Interviewer: The target is the RQC P-site tRNA stabilizing factor from Oscillospiraceae: MRLDKYLKVSRIIKRRTVANEVCDAGKAVVNGKVARASYDVKVGDVVELNFESRSVKFRVDKVVETIRKEDVSSMYTPL

The starting nanobody, numbered sequentially along its chain, is: QVQLQESGGGLVQAGGSLRLSCTTSGRTSSIYFISWFRQAPGEEREFVGAISGLFGITDYADSVKGRFTISRDNAKNTFYLQMNSLKTEDTAVYYCAADTASEGSPYDGYDYWGQGTQVTVSS

Predicted structure:
Amino acid sequence: MRLDKYLKVSRIIKRRTVANEVCDAGKAVVNGKVARASYDVKVGDVVELNFESRSVKFRVDKVVETIRKEDVSSMYTPL
Amino acid sequence: QVQLQESGGGLVQAGGSLRLSCTTSGRTSSIYFISWFRQAPGEEREFVGAISGLFGITDYADSVKGRFTISRDNAKNTFYLQMNSLKTEDTAVYYCAADTASEGSPYDGYDYWGQGTQVTVSS
Repeated sequence: MRLDKYLKVSRIIKRRTVANEVCDAGKAVVNGKVARASYDVKVGDVVELNFESRSVKFRVDKVVETIRKEDVSSMYTPL
Repeated sequence: QVQLQESGGGLVQAGGSLRLSCTTSGRTSSIYFISWFRQAPGEEREFVGAISGLFGITDYADSVKGRFTISRDNAKNTFYLQMNSLKTEDTAVYYCAADTASEGSPYDGYDYWGQGTQVTVSS
């Protein structure tokens, strides 16, 4: 699954176009390496989103294309 | 069950600023996003921007980028819409809405809405 799609499906980011822009602006780091929006996300990946004033970090726990809205928090663990 | 209440609307001159508040209560830990919408008379409701409840990541409509800022105060369970460089076209009723972990709700929908607060920008 593409990183931008993962961020949208997991509801870390609301709109996929914003998830794409975050990745392609070089703000997404996966396992210590800057990742593009097209990066293929794997279970166990550690993702960091770096913004000007703050960072967000999590581990990928589940990679699925469809999930019930109430269950999306099972897709990741905040670090 | 989340309750939302907007406040801070009013009359302001073009070029001015106004800050809206959206106070949340109830099961606030279930909120994935708080979003702002606006609706002018005779028009459809328009997305303004969103902030993620857990991560604080923001998103804005192109019409307001660079002029509006969404922020939060976790201690007060309150989200803010700071509106700068206001234009007469920004005149609308502003709503906050919650996208939550509620069962059976549409995946991309909003489950809870505030009552709205009027913003009027005079020339």

Designer: All structures and binding outcomes here are computed predictions, not measurements.

Interviewer: What's the binding verdict on the binder mutations F33V, A101R and D111Y together?

Designer: Unfavorable: predicted binding is far weaker. In the starting binder, F33 in CDR1 rests against target R11, I13 and K14, while D111 in CDR3 forms a salt bridge with target K69. Shrinking the ring, removing an acid and adding arginine could all suit this basic surface poorly, but the candidate has no reliable modeled placement to confirm that.

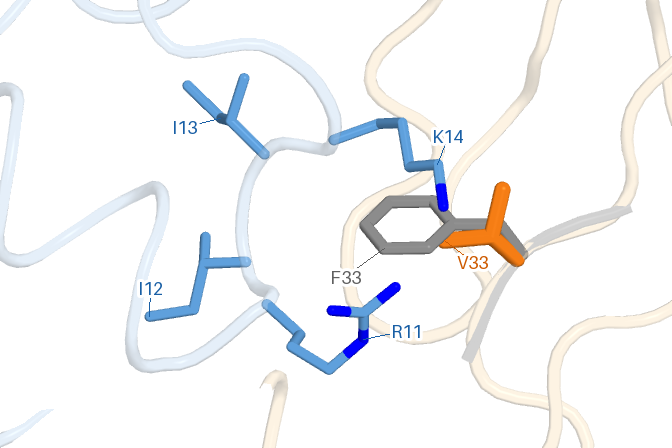
F33V overlaid on the earlier pose, with the old side chain gray, the new one orange and target R11, I12, I13 and K14 blue. Throughout, dashed lines are the polar contacts of just the one model drawn; some don't hold up in repeat predictions, and the text doesn't count them.

Interviewer: Would F55I be preferred over the parent sequence, our best so far?

Designer: No, the parent is predicted to bind better. Its F55, in CDR2, lies against target I12, V56 and Y76. Isoleucine still touches I12 and V56 but loses Y76, suggesting that the ring's reach matters as well as its hydrophobicity.

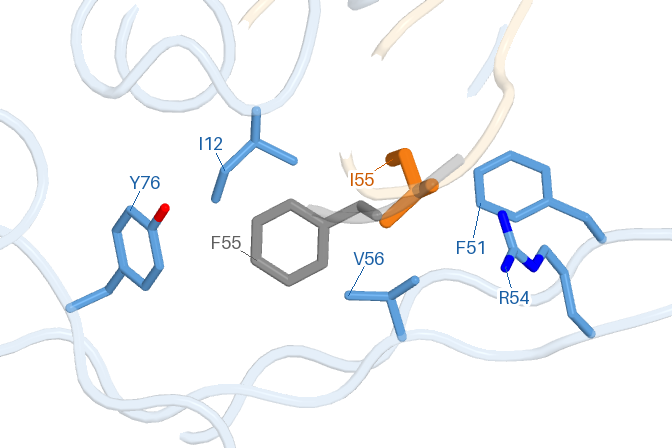
F55I beside target I12, F51, R54, V56 and Y76.

Interviewer: With D111G, would the binder hold the target more firmly?

Designer: No, far less firmly, according to the prediction. Glycine gives up the salt bridge to target K69, and binder D99 loses its bridge to target R11. New backbone hydrogen bonds to K69 apparently cannot replace that charge pairing.

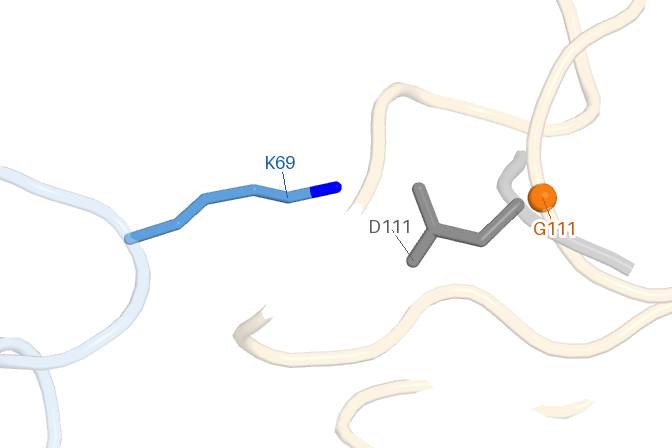
D111G beside target K69.

Interviewer: For Y32F, F33P and Y110A together, which way does binding move?

Designer: Downward: predicted binding deteriorates. Binder Y32 touches target R11, K69 and V72 and hydrogen-bonds to the K69 backbone, whereas phenylalanine makes no lasting contact. Proline at 33 loses target I13, and alanine at 110 loses target K14. The whole pose shifts too, so no single mutation can take the blame.

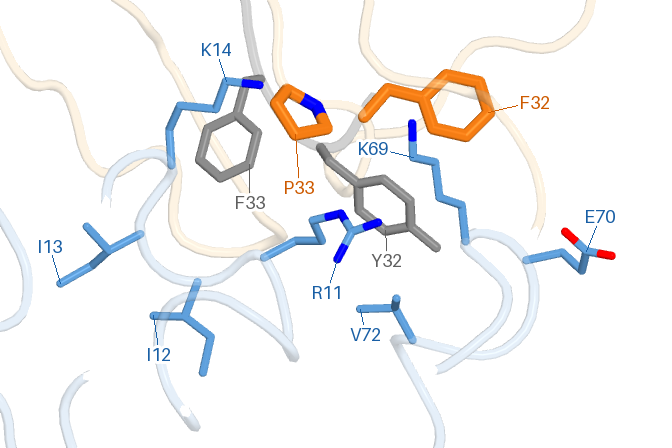
Y32F and F33P near target R11, I13, K14, K69 and V72.

Interviewer: True or false: relative to the parent sequence, F55R would favor binding.

Designer: False; it is predicted to disfavor binding heavily. The candidate cannot be placed with confidence, but a likely reason is that it puts a charge where the ring meets the target's hydrophobic I12 and V56, close to the target's own positive R54.

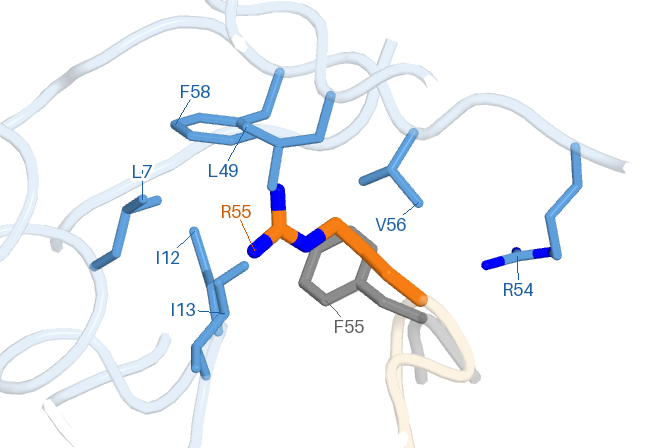
F55R overlaid on the earlier pose, near target I12, L49, R54 and V56.

Interviewer: Would swapping the parent for a candidate with D59E and D99K improve our hit?

Designer: No, it is a large predicted setback, with no dependable pose. Binder D59 pairs with target R15, and binder D99 with target R11, K14 and K69. Reversing the charge amid that cluster is the likelier culprit, though it isn't isolated here. The starting design remains the parent.

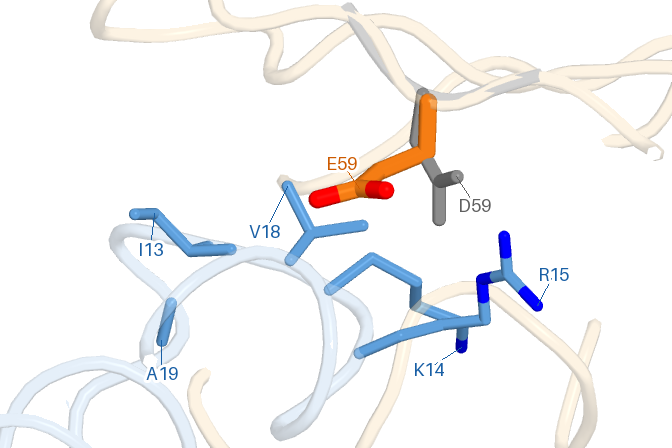
D59E overlaid on the earlier pose, near target I13, K14, R15 and V18.

Interviewer: What's the verdict on D59E with P106Y?

Designer: Favorable: stronger predicted binding. In CDR2, the longer glutamate trades the salt bridge with target R15 for hydrogen bonds to the backbone of K14 and R15, and lies along I13, K14 and V18. In CDR3, tyrosine replaces proline's backbone hydrogen bond to target K69 with packing against I67 and R68. Either could help, and both carry forward.

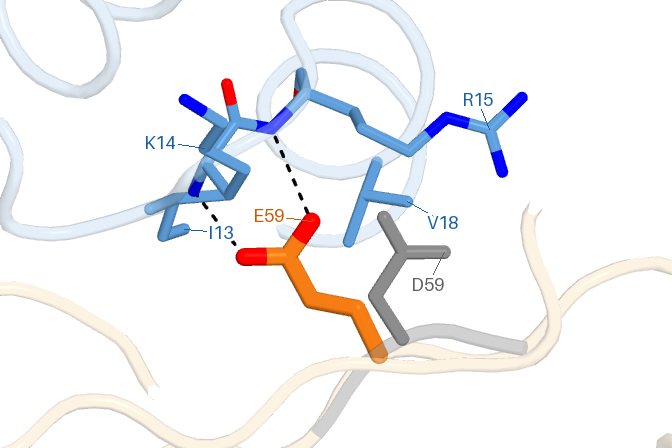
D59E beside target I13, K14, R15 and V18.

Interviewer: Would a candidate with D108E and Y110R be preferred over this new parent?

Designer: No, the parent is expected to bind far better. Its D108 forms salt bridges with target K8 and R11, and its Y110 leans on target K14. A longer acid may misalign those bridges, and arginine may repel K14, but there is no trustworthy pose to check.

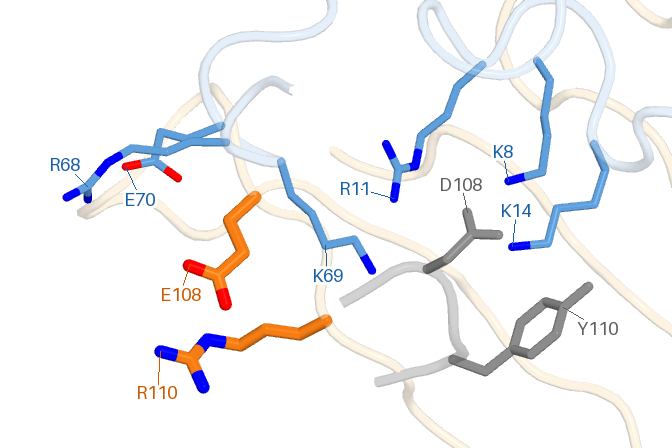
D108E and Y110R overlaid on the earlier pose, near target K8, R11, K14 and K69.

Interviewer: With Y32L, S52N and E59D, would the binder hold on more firmly?

Designer: Yes, more firmly in the prediction. Binder S52 only grazes target I12, whereas asparagine's amide hydrogen-bonds to the backbone of R11 and I12. Leucine at 32 keeps packing against target K69 and V72 without tyrosine's hydrogen bond, and aspartate at 59 restores the bridge to target R15. The asparagine is a plausible contributor, but the three enter the parent sequence as a set.

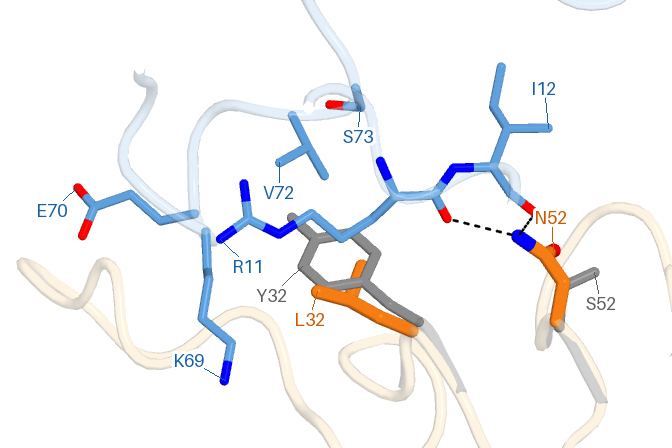
Y32L and S52N near target R11, I12, K69 and V72.

Interviewer: In which direction do E103D and S105D take binding?

Designer: Downward: modeled binding weakens, so neither is kept. Binder D105 retains serine's backbone hydrogen bond to target K69 and adds a salt bridge, while position 103 stays acidic beside target E70. Elsewhere, binder G104 loses a hydrogen bond to target E70, and binder Y106 loses touch with target T66. Those losses may outweigh the new bridge.

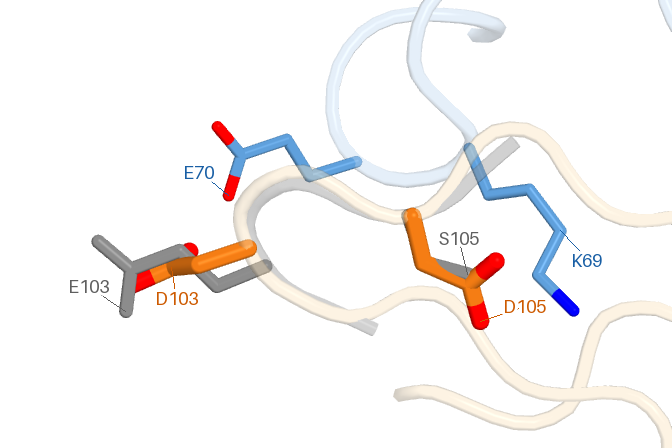
S105D and E103D beside target K69 and E70.

Interviewer: True or false: Y110K would favor binding.

Designer: False; predicted binding falls sharply. Tyrosine offers target K14 a ring to lie against, whereas lysine confronts it with another positive charge. Binder D99 also loses its salt bridge to K14, so the repulsion seems to disturb neighboring contacts. Y110 stays.

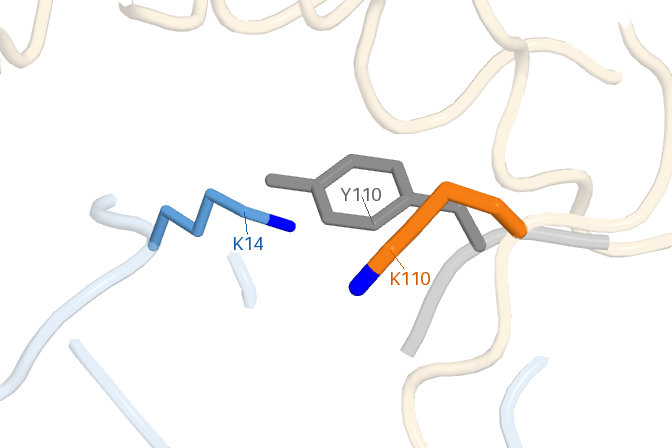
Y110K beside target K14.

Interviewer: Would swapping in N52Q and S105G improve our hit?

Designer: No, it is predicted to be a lateral change, and the parent stands. Glutamine keeps the hydrogen bond to the target's R11 backbone but only packs against I12. Glycine preserves the backbone bond to target K69, which needs no side chain, and adds one to E70. Gains and losses may roughly cancel.

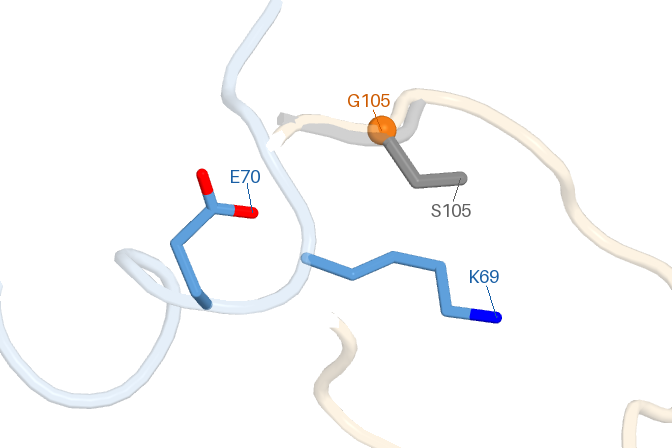
S105G beside target K69 and E70.

Interviewer: What's the verdict on D59E alone?

Designer: Favorable: computed binding is stronger, and E59 joins the parent sequence. Again the salt bridge to target R15 gives way to hydrogen bonds with the K14 and R15 backbone, plus packing against I13 and K14. This time the mutation is isolated, so it earns the credit. Its extra methylene probably provides the reach, and the earlier gain with Y32L and S52N likely comes despite E59D.

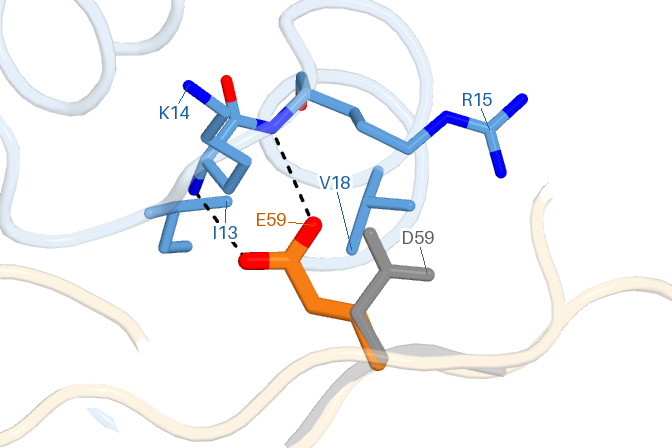
D59E with target I13, K14, R15 and V18.

Interviewer: Would Y106G be preferred over the parent?

Designer: No; neither is predicted to bind better, so Y106 remains. Glycine loses the ring's packing against target T66, I67 and R68 but makes a backbone hydrogen bond to K69. Meanwhile, binder Y107 takes over contacts with target I67 and R11, which may explain why so large a side chain is dispensable.

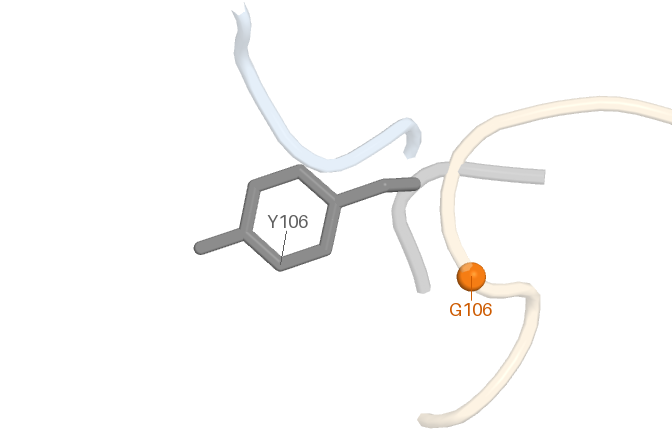
Y106G, with the old binder overlaid on the new pose.

Interviewer: With L32I, E59L and A101P, would the hold be firmer?

Designer: No, the predicted hold is far weaker. Leucine at 59 cannot make glutamate's hydrogen bonds and touches only target V18. Isoleucine at 32 loses target V72, and proline at 101 presses against target E70, which alanine merely brushes. The lost hydrogen bonds are a reasonable suspect, though any of these mutations could contribute, and none is kept.

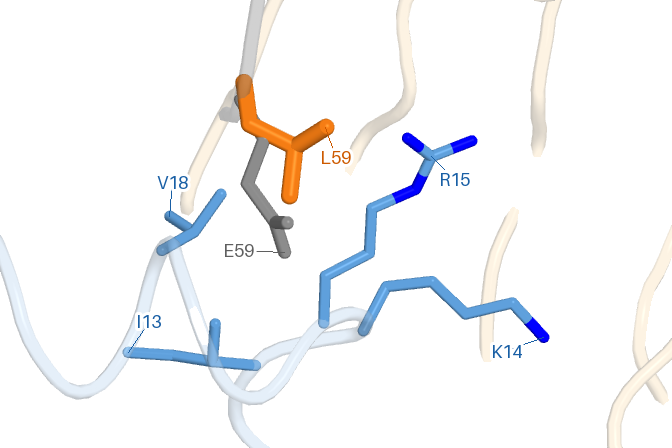
E59L beside target I13, K14, R15 and V18.

Interviewer: And which way does binding move with I57K?

Designer: Steeply downward in the prediction. Binder I57, in CDR2, nestles against target F51 and V56. No convincing pose emerges for the lysine candidate, but burying a charge against that hydrophobic patch is probably costly.

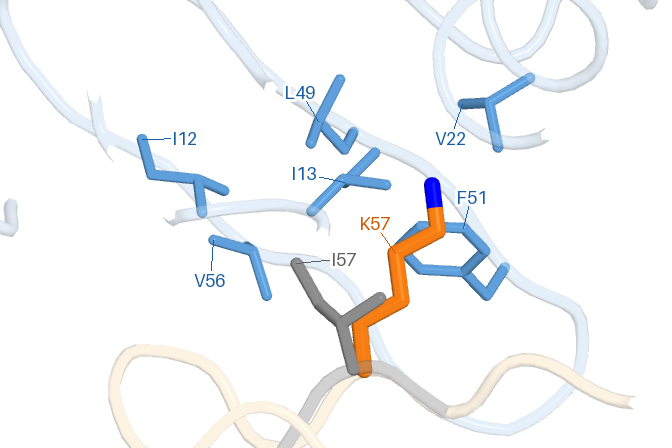
I57K overlaid on the earlier pose, near target I12, I13, F51 and V56.

Interviewer: Which design is best overall?

Designer: The one carrying Y32L, S52N, D59E and P106Y, which has a confidently modeled interface and is predicted to bind far better than the start: QVQLQESGGGLVQAGGSLRLSCTTSGRTSSILFISWFRQAPGEEREFVGAINGLFGITEYADSVKGRFTISRDNAKNTFYLQMNSLKTEDTAVYYCAADTASEGSYYDGYDYWGQGTQVTVSS

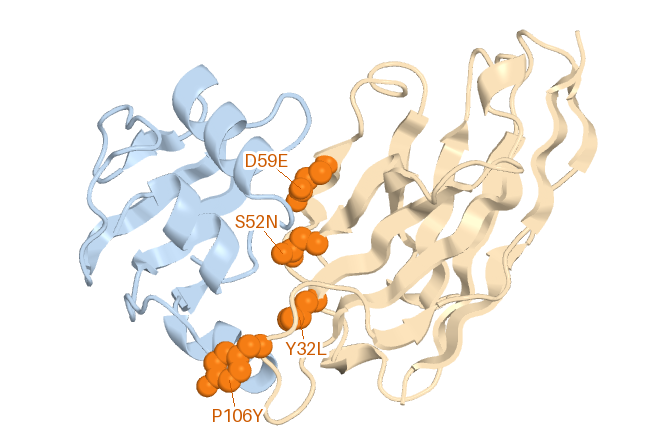
The final complex, with the target pale blue, the binder pale orange and side chains that differ from the start as orange spheres.

Interviewer: What does this target want from a binder?

Designer: The predictions favor acidic CDR3 residues, D99, D108 and D111, facing the target's K8, R11, K14 and K69. They also favor hydrophobic CDR2 residues, a ring at 55 and isoleucine at 57, over target I12, F51, V56 and Y76. Around the target's R11 to R15 loop, the best design uses aromatic F33 and Y110 for packing, and polar N52 and E59 to reach the backbone. Leucine serves at binder position 32, while 105 and 106 can tolerate glycine.

The predictions argue against positive charge at binder positions 55, 57 and 110, and probably 99, and against stripping the acid from 111. An extra salt bridge is no guarantee of improvement, so judge each new contact alongside those it displaces.